Single and paired substitutions in a minibinder against a DinB family protein

The target is a DinB family protein from the Asgard group, and the binder is a 67-residue minibinder.

Target sequence: MEQKLTPEQHLESTRKITELLLSLDESFELPNGWKLKELLLHLWSWDDQMIKGCEAKLAGECEDFKFDHQTKEITYEVWNDMILSDKKDLPFNEIKELFTKTRKKAIKIFEKVISQPETITDEKSFFRNETVVTLWMHDKHHLEQAGLKIDF

Starting binder sequence: SEKAEKLRELFEEFLKTGDPQQLMRKAHDLGLSSEIMDSIRKAIMKDMHLGKEEFRKAAEKIIEALQ

Computed backbone of the complex, before any changes:
Amino acid sequence: MEQKLTPEQHLESTRKITELLLSLDESFELPNGWKLKELLLHLWSWDDQMIKGCEAKLAGECEDFKFDHQTKEITYEVWNDMILSDKKDLPFNEIKELFTKTRKKAIKIFEKVISQPETITDEKSFFRNETVVTLWMHDKHHLEQAGLKIDF
Amino acid sequence: SEKAEKLRELFEEFLKTGDPQQLMRKAHDLGLSSEIMDSIRKAIMKDMHLGKEEFRKAAEKIIEALQ
């Protein structure tokens, strides 16, 4: 169920949940067998895709934007598995750094997206501020499956 | 309703193409409310991050809202 938060409140929740994620121990585990490493890779991959889509939107080029799965002609589920398999040998600290750098960039891009009026009024676009700023709720979903209580 | 049936067809097409922008353009052409359009965007996010079963659940709720 969607909460009625302002875009700025969504960004603040994004910062808070990022702090929470980075505070977890490397041994943290989800019910699906993922450890924190897999979770951070998964979240990184979608931060990366949303950054690229938002960059295309800000440049006026999002009509031609294609997510990686579209270019590869595969499903989101297959793409998710490919990301984990592709980076399975990276050390945890490298993945944590990759996630952290990319999440910082995502927050800056989301700030730009919500400040531009056309992103609010563009009914034909997937890349609208009410959508892109809610990405942290994906993080929340995974953490709640592990039994964490997310109240912000 | 006619809009609900057309939207159902668009959702099935989206599951084949994985193309969020195409779904949004075609849904806009149906004249759906801003609230429904936002719900569609949120359903797409569920497909991308959580998979097609969560998408189907969200899509069913959107269809019910049109009926």

Nothing here was measured in the laboratory: the structures and the binding effects alike are computational predictions.

The first mutant carried Q21K and D47W. Following these substitutions, the complex with the target was predicted to be far less stable, so the starting design remained the current lead. In that design, Q21 on helix 2 hydrogen-bonded through its side chain to the backbone of the target's C62 and F126 and packed on the target's F127, while D47 on helix 3 packed on the target's Y76. The mutant's predicted pose was too uncertain to show what K21 or W47 did instead, so the contacts cannot say which substitution did the harm.

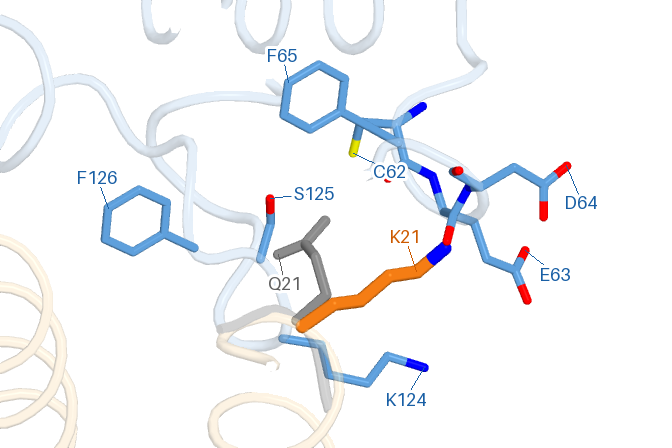
Q21K laid onto the earlier design's pose, with the old side chain in gray, the new one in orange and target residues, including C62, F126 and K124, in blue. In every panel, a dashed line is a polar contact in that particular model; some don't hold up in repeat predictions, and the text doesn't count them.

The binder was next altered by D19Y and M24W. Its grip on the target was thereby predicted to be loosened, and the current lead stood. D19, in the loop before helix 2, had packed on the target's Q70; Y19 packed on the target's D64 and K66. On helix 2, M24 had packed on the target's S125 and F126, and W24 kept both while adding K124 and R128. The whole pose shifted, however, and Q21 lost its hydrogen bond to the backbone of C62. Perhaps the two bulky aromatic side chains could be housed only by disturbing neighbors that already fitted.

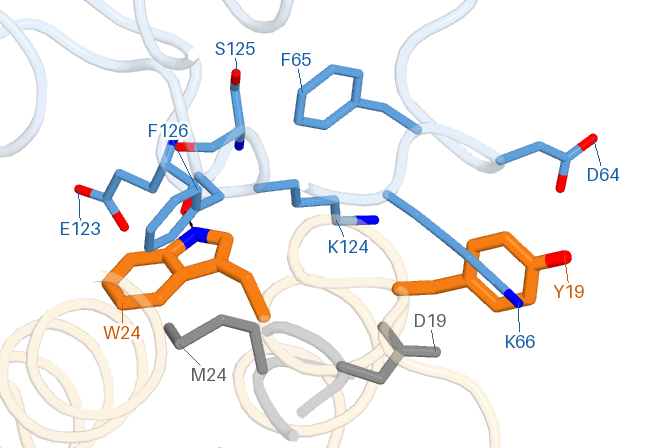
M24W and D19Y beside the target's D64, K66, K124, S125 and F126.

It was the D19S, K52R variant whose binding was assessed next, and that binding was predicted to be weaker than that of the current lead, which was kept. S19 gave up the packing on the target's Q70 and hydrogen-bonded to the backbone of the target's E63 and F65. At the start of helix 4, K52 had made a backbone hydrogen bond to the target's E77; R52 only grazed Y76 and E77. That lost bond may have contributed, but the pair does not separate the two effects.

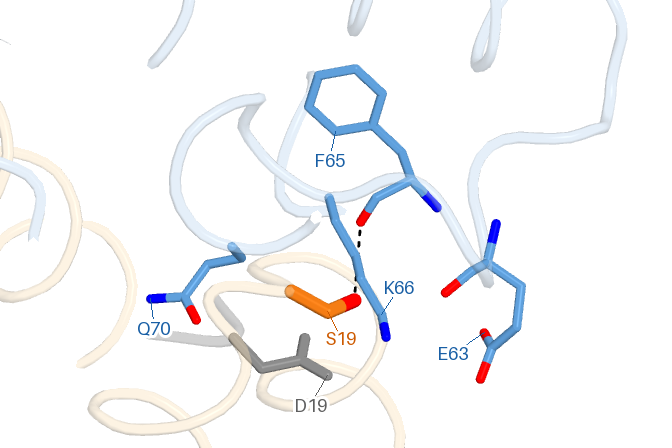
D19S near the target's E63, F65, K66 and Q70.

Mutant P20A, D47R; target binding was predicted to be enhanced, and this design became the current lead. At the start of helix 2, P20 had packed on the target's F67 and F126, and the smaller A20 kept only F126. On helix 3, R47 still packed on the target's Y76 and added a salt bridge with the target's E77. Replacing a negative side chain with a positive one near an acidic residue plausibly helped, though P20A was not tested alone.

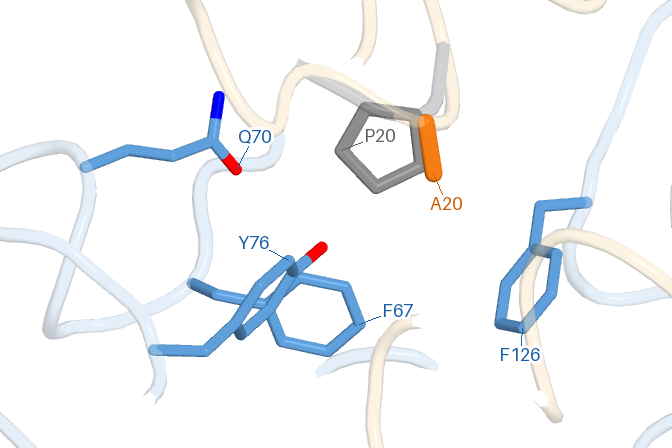
P20A near the target's F67, Q70, Y76 and F126.

Following R47L and H49F, the complex was predicted to be less stable, and the current lead was retained. L47 still packed on the target's Y76 but, being uncharged, could not keep the salt bridge with E77. On the same helix, F49 held the packing of H49 on the target's W46, L135 and H138 but lost its side-chain hydrogen bond to H138. The loss of polar partners at both positions is a likely reason.

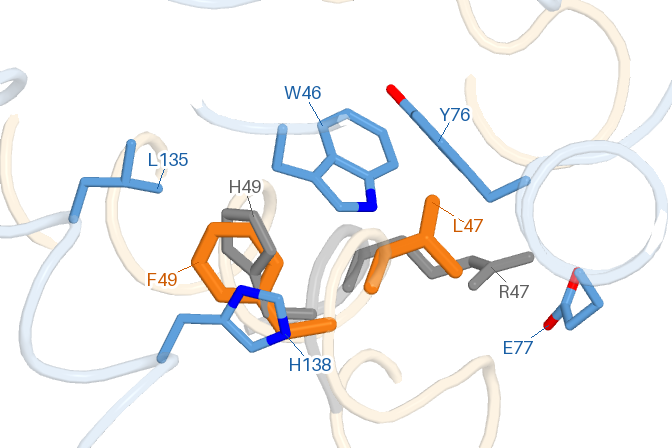
H49F and R47L near the target's W46, Y76, E77, L135 and H138.

The binder was then altered by D19S and M45I. Its grip on the target was thereby predicted to be greatly loosened, and the current lead did not change. In this lead D19 formed a salt bridge with the target's K66, which the neutral S19 could not form; S19 only brushed Q70. On helix 3, M45 had packed on the target's F126, T131 and L135, and I45 no longer reached L135. Lost charge pairing and lost packing may both have counted.

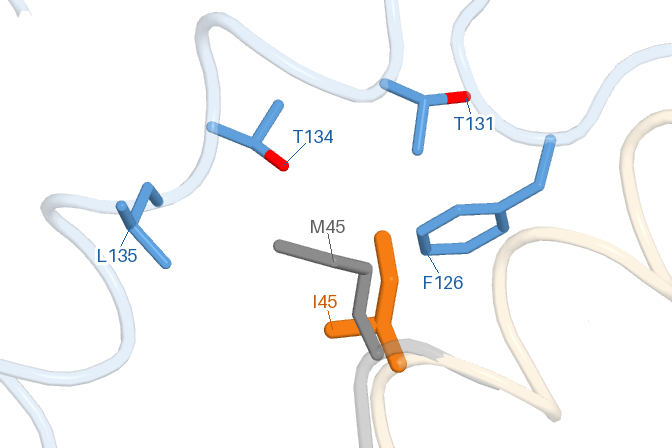
M45I near the target's F126, T131, T134 and L135.

It was the F14H, G18K variant whose binding was assessed next, and that binding was predicted to be far weaker than that of the current lead, which stayed in place. F14 on helix 1 had only a marginal contact with the target's Y76, and H14 had no steady one. G18, in the loop, had made a backbone hydrogen bond to Y76; K18 lost it and merely skimmed H69, Q70 and T75. Losing that bond may have mattered, but R41 also lost its salt bridge with the target's E123, some way off.

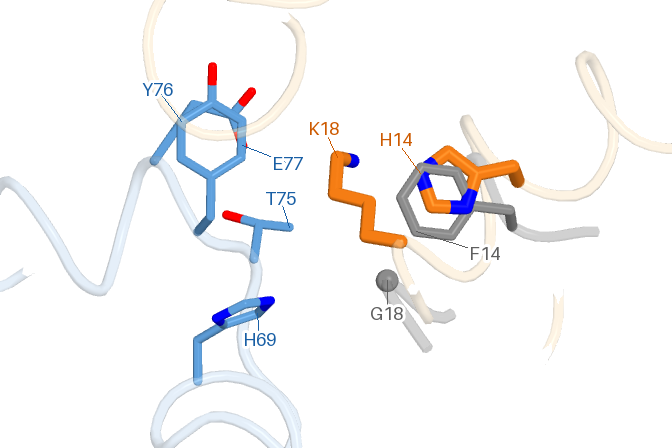
G18K and F14H near the target's H69, T75, Y76 and E77.

Mutant D38M, M48F; target binding was predicted to be greatly diminished, and the current lead stood. Both positions lie on helix 3. D38 had a salt bridge with the target's R128, despite the nearby acidic E123 and E130, and M38 found no steady partner. M48 had packed on the target's W46, F67, Y76 and F126, whereas F48 packed on M137 and H138 in a shifted pose. The rigid phenylalanine may have fitted the old pocket poorly, but the lost charge pair is an equally plausible cause.

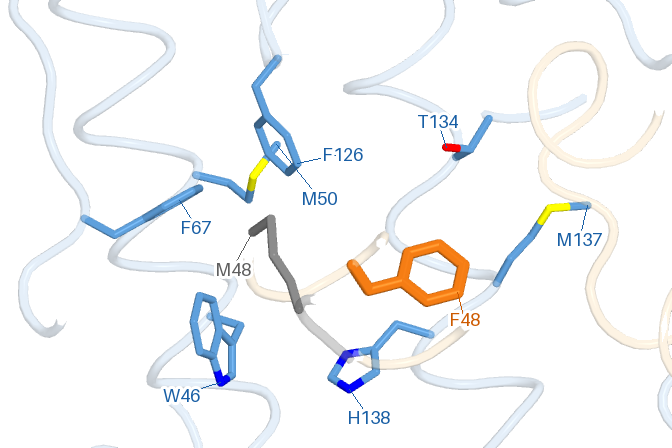
M48F near the target's W46, M50, F67, F126, M137 and H138.

Following R47M and M48V, the complex was predicted to be far less stable, and the current lead was kept. M47 retained the packing on the target's Y76 without the salt bridge to E77. V48 still touched W46 and Y76 but lost F67 and F126, a result consistent with valine's shorter side chain. Either loss could have weakened the predicted binding.

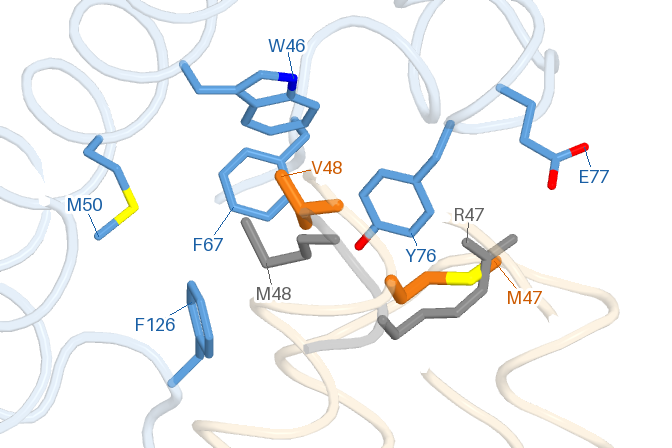
M48V and R47M near the target's W46, F67, Y76, E77 and F126.

The binder was altered by A20I and R47E. Its grip on the target was thereby predicted to be greatly loosened, leaving the current lead as it was. I20 packed on the target's F67 as well as F126, so contact there actually grew. E47 still packed on Y76 and made a backbone hydrogen bond to it, but now sat close to the target's E77. Repulsion between two negative charges, where there had been a salt bridge, is the likelier explanation.

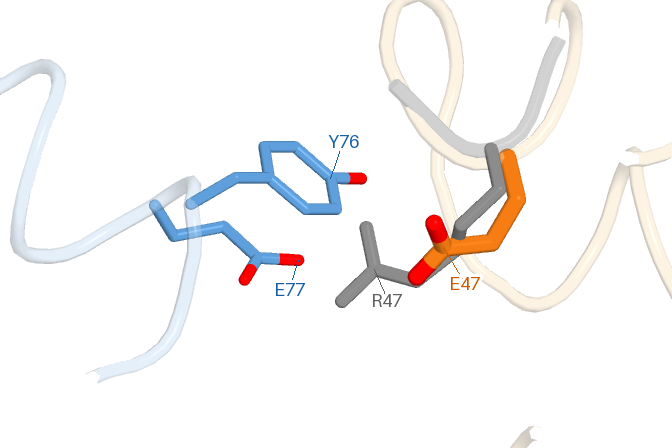
R47E near the target's Y76 and E77.

It was the R25H, D38L variant whose binding was assessed next, and that binding was predicted to be far weaker than that of the current lead, which was retained. R25 on helix 2 had hydrogen-bonded through its side chain to the backbone of the target's E63; H25 packed on K124 instead. L38 packed on the target's E130 but, having no charge, lost the salt bridge with R128. Both swaps gave up polar contacts, and the pair does not show which cost more.

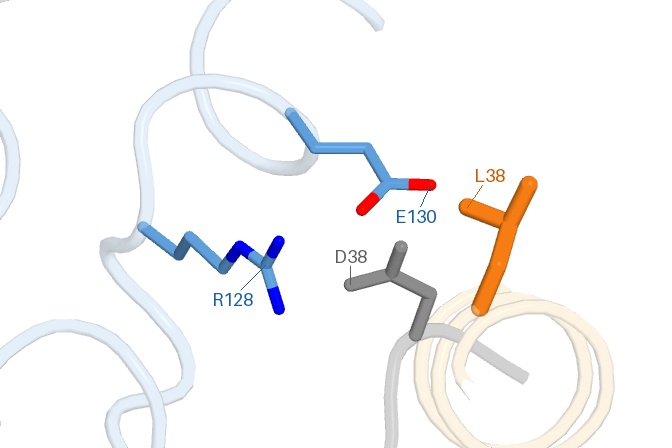
D38L near the target's R128 and E130.

Mutant G18P, R41I; target binding was predicted to be greatly diminished, and the current lead remained. G18 had supplied its backbone hydrogen bond to the target's Y76. R41 on helix 3 had hydrogen-bonded to the backbone of the target's E123 and S125, formed a salt bridge with E123, and packed on F126, R128 and T131. The new pose was too uncertain to read, but isoleucine's side chain cannot make hydrogen bonds or salt bridges, which may be part of the reason.

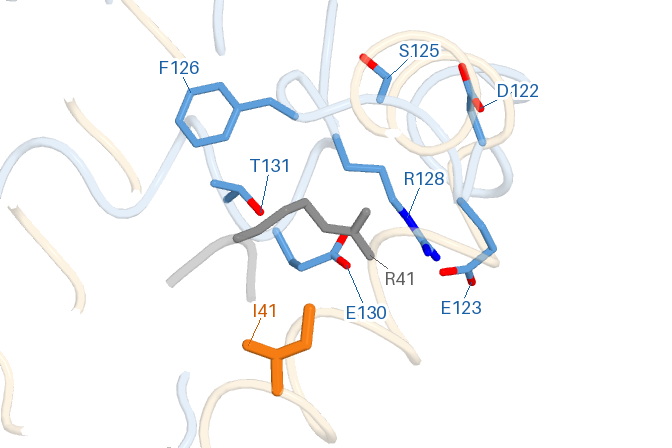
R41I laid onto the earlier design's pose, near the target's D122, E123, S125, F126, R128 and T131.

Following R41N and H49T, the complex was predicted to be about equally stable, so the current lead was not replaced. N41 lost the salt bridge with E123 but hydrogen-bonded to the target's T131 and to the backbone of S125 and F126, while still packing on F126, R128 and T131. T49 kept contact with H138 but not with W46 or L135. The polar asparagine may have made up for much of what arginine had provided.

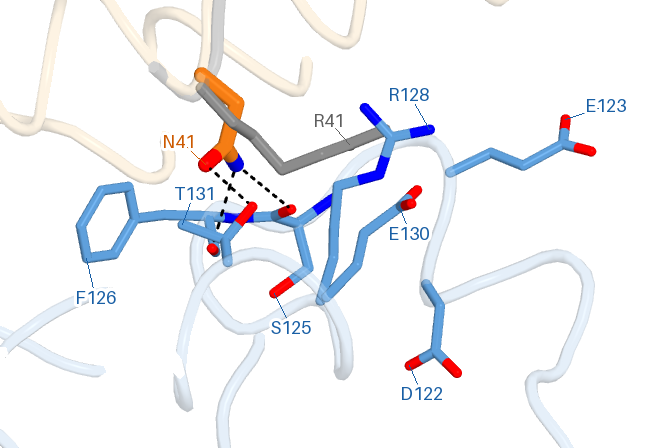
R41N near the target's E123, S125, F126, R128 and T131.

The binder was altered by D19V and M24F. Its grip on the target was thereby predicted to be greatly loosened, and the current lead stood. D19 had its salt bridge with the target's K66, and M24 its packing on S125 and F126. No reliable pose emerged for the mutant, so its new contacts are unknown. Valine cannot pair with a lysine's charge, which may explain part of the loss.

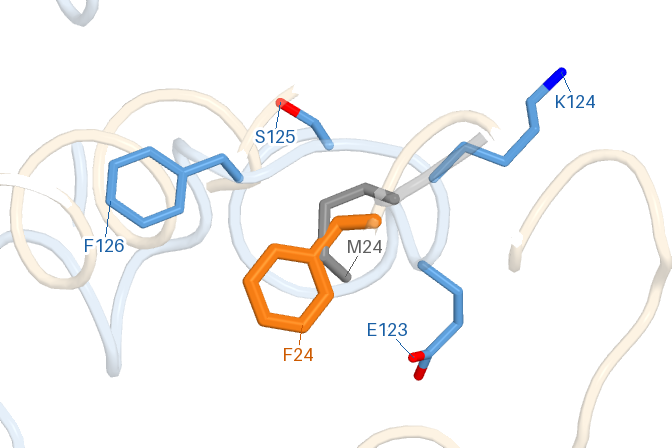
M24F laid onto the earlier design's pose, near the target's E123, K124, S125 and F126.

It was the D19G, M37R variant whose binding was assessed next, and that binding was predicted to be stronger than that of the current lead, whose place it took. G19 lost the salt bridge with the target's K66 and only touched Q70 lightly. On helix 3, R37 made no more than the slight contact with E123 that M37 had made. The contacts do not explain the gain, although a positive side chain near the acidic E123 is at least a compatible choice.

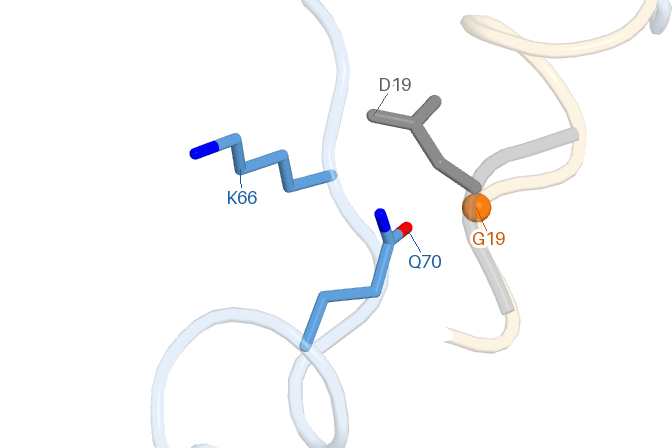
D19G near the target's K66 and Q70.

Mutant G19D, K42Q; target binding was predicted to be enhanced, and this design became the current lead. D19 was thus restored, along with its salt bridge to the target's K66. On helix 3, K42 had sat near the target's K4, a like charge; the neutral Q42 hydrogen-bonded to the target's T134. Each change offers a plausible electrostatic or polar benefit, but their shares cannot be separated.

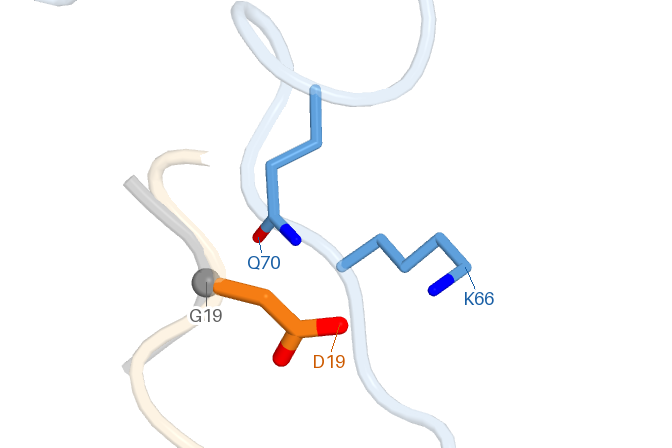
G19D near the target's K66 and Q70.

Following H49F and L50V, the complex was predicted to be about equally stable, and the current lead was kept. F49 preserved the packing on the target's W46, L135 and H138 but lost the backbone hydrogen bond to H42. V50 still packed on the target's H141, as L50 had. The retained nonpolar packing probably accounts for the small effect.

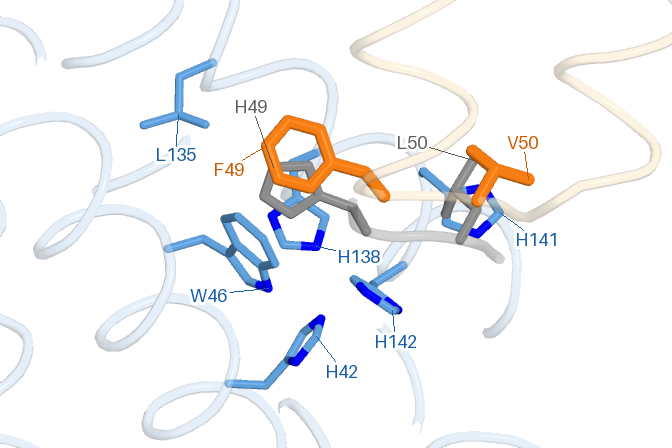
H49F and L50V near the target's H42, W46, L135, H138, H141 and H142.

The binder was altered by G18M and Q42Y. Its grip on the target was thereby predicted to be loosened, and the current lead was unchanged. M18 packed on the target's T75 and Y76 but lost G18's backbone hydrogen bond to Y76. Y42 packed on T134 without the hydrogen bond that Q42 had made. Added bulk apparently did not repay the lost polar contacts.

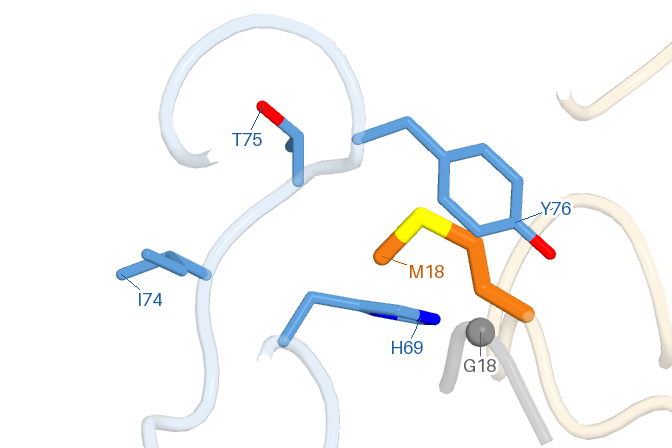
G18M near the target's H69, I74, T75 and Y76.

The best design overall was therefore the one reached with G19D and K42Q. It differs from the start by P20A, M37R, K42Q and D47R, and its binding was predicted to be far stronger. In its final modelled complex, R37 also forms a salt bridge with the target's E123.

Final binder sequence: SEKAEKLRELFEEFLKTGDAQQLMRKAHDLGLSSEIRDSIRQAIMKRMHLGKEEFRKAAEKIIEALQ

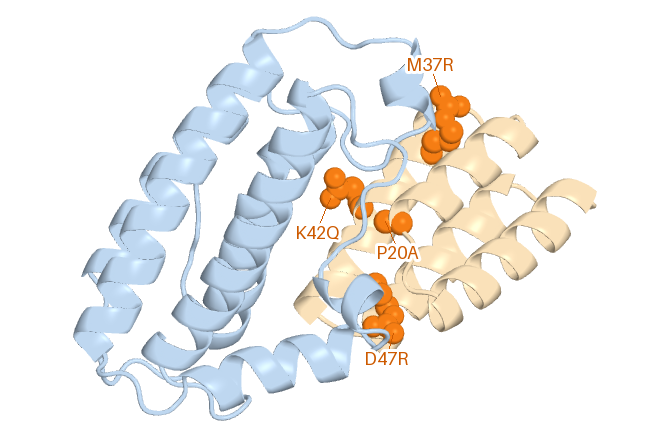
The whole final complex, with the target in pale blue, the binder in pale orange and the side chains that differ from the start as orange spheres.

For this target, the predictions favor a binder whose helix 3 combines nonpolar packing with well-placed charge. Position 48 carried much of the packing, on W46, F67, Y76 and F126, and favored a flexible methionine over phenylalanine or valine. Position 45 also seemed to want methionine. Position 47 favored arginine, which can pair with E77; leucine, methionine and glutamate all appeared in weaker mutants. An acidic residue at 38 suited R128, while nonpolar replacements there accompanied large losses. Position 41 seemed to need a polar side chain, though not necessarily arginine, and position 49 tolerated change in some combinations.

On helix 2, methionine at 24 was favored over the larger aromatics, and Q21 was worth keeping for its hydrogen bonds to the target's backbone. In the loop, glycine at 18 looked best, since lysine, proline and methionine all came with weaker predicted binding. Aspartate at 19 suited K66, but glycine there appeared in one improved design, so that preference is not absolute. Because every mutant carried two substitutions, these are leanings rather than isolated effects. What to avoid is clearer: negative charge facing E77, positive charge crowding K4, and added bulk that costs an existing hydrogen bond.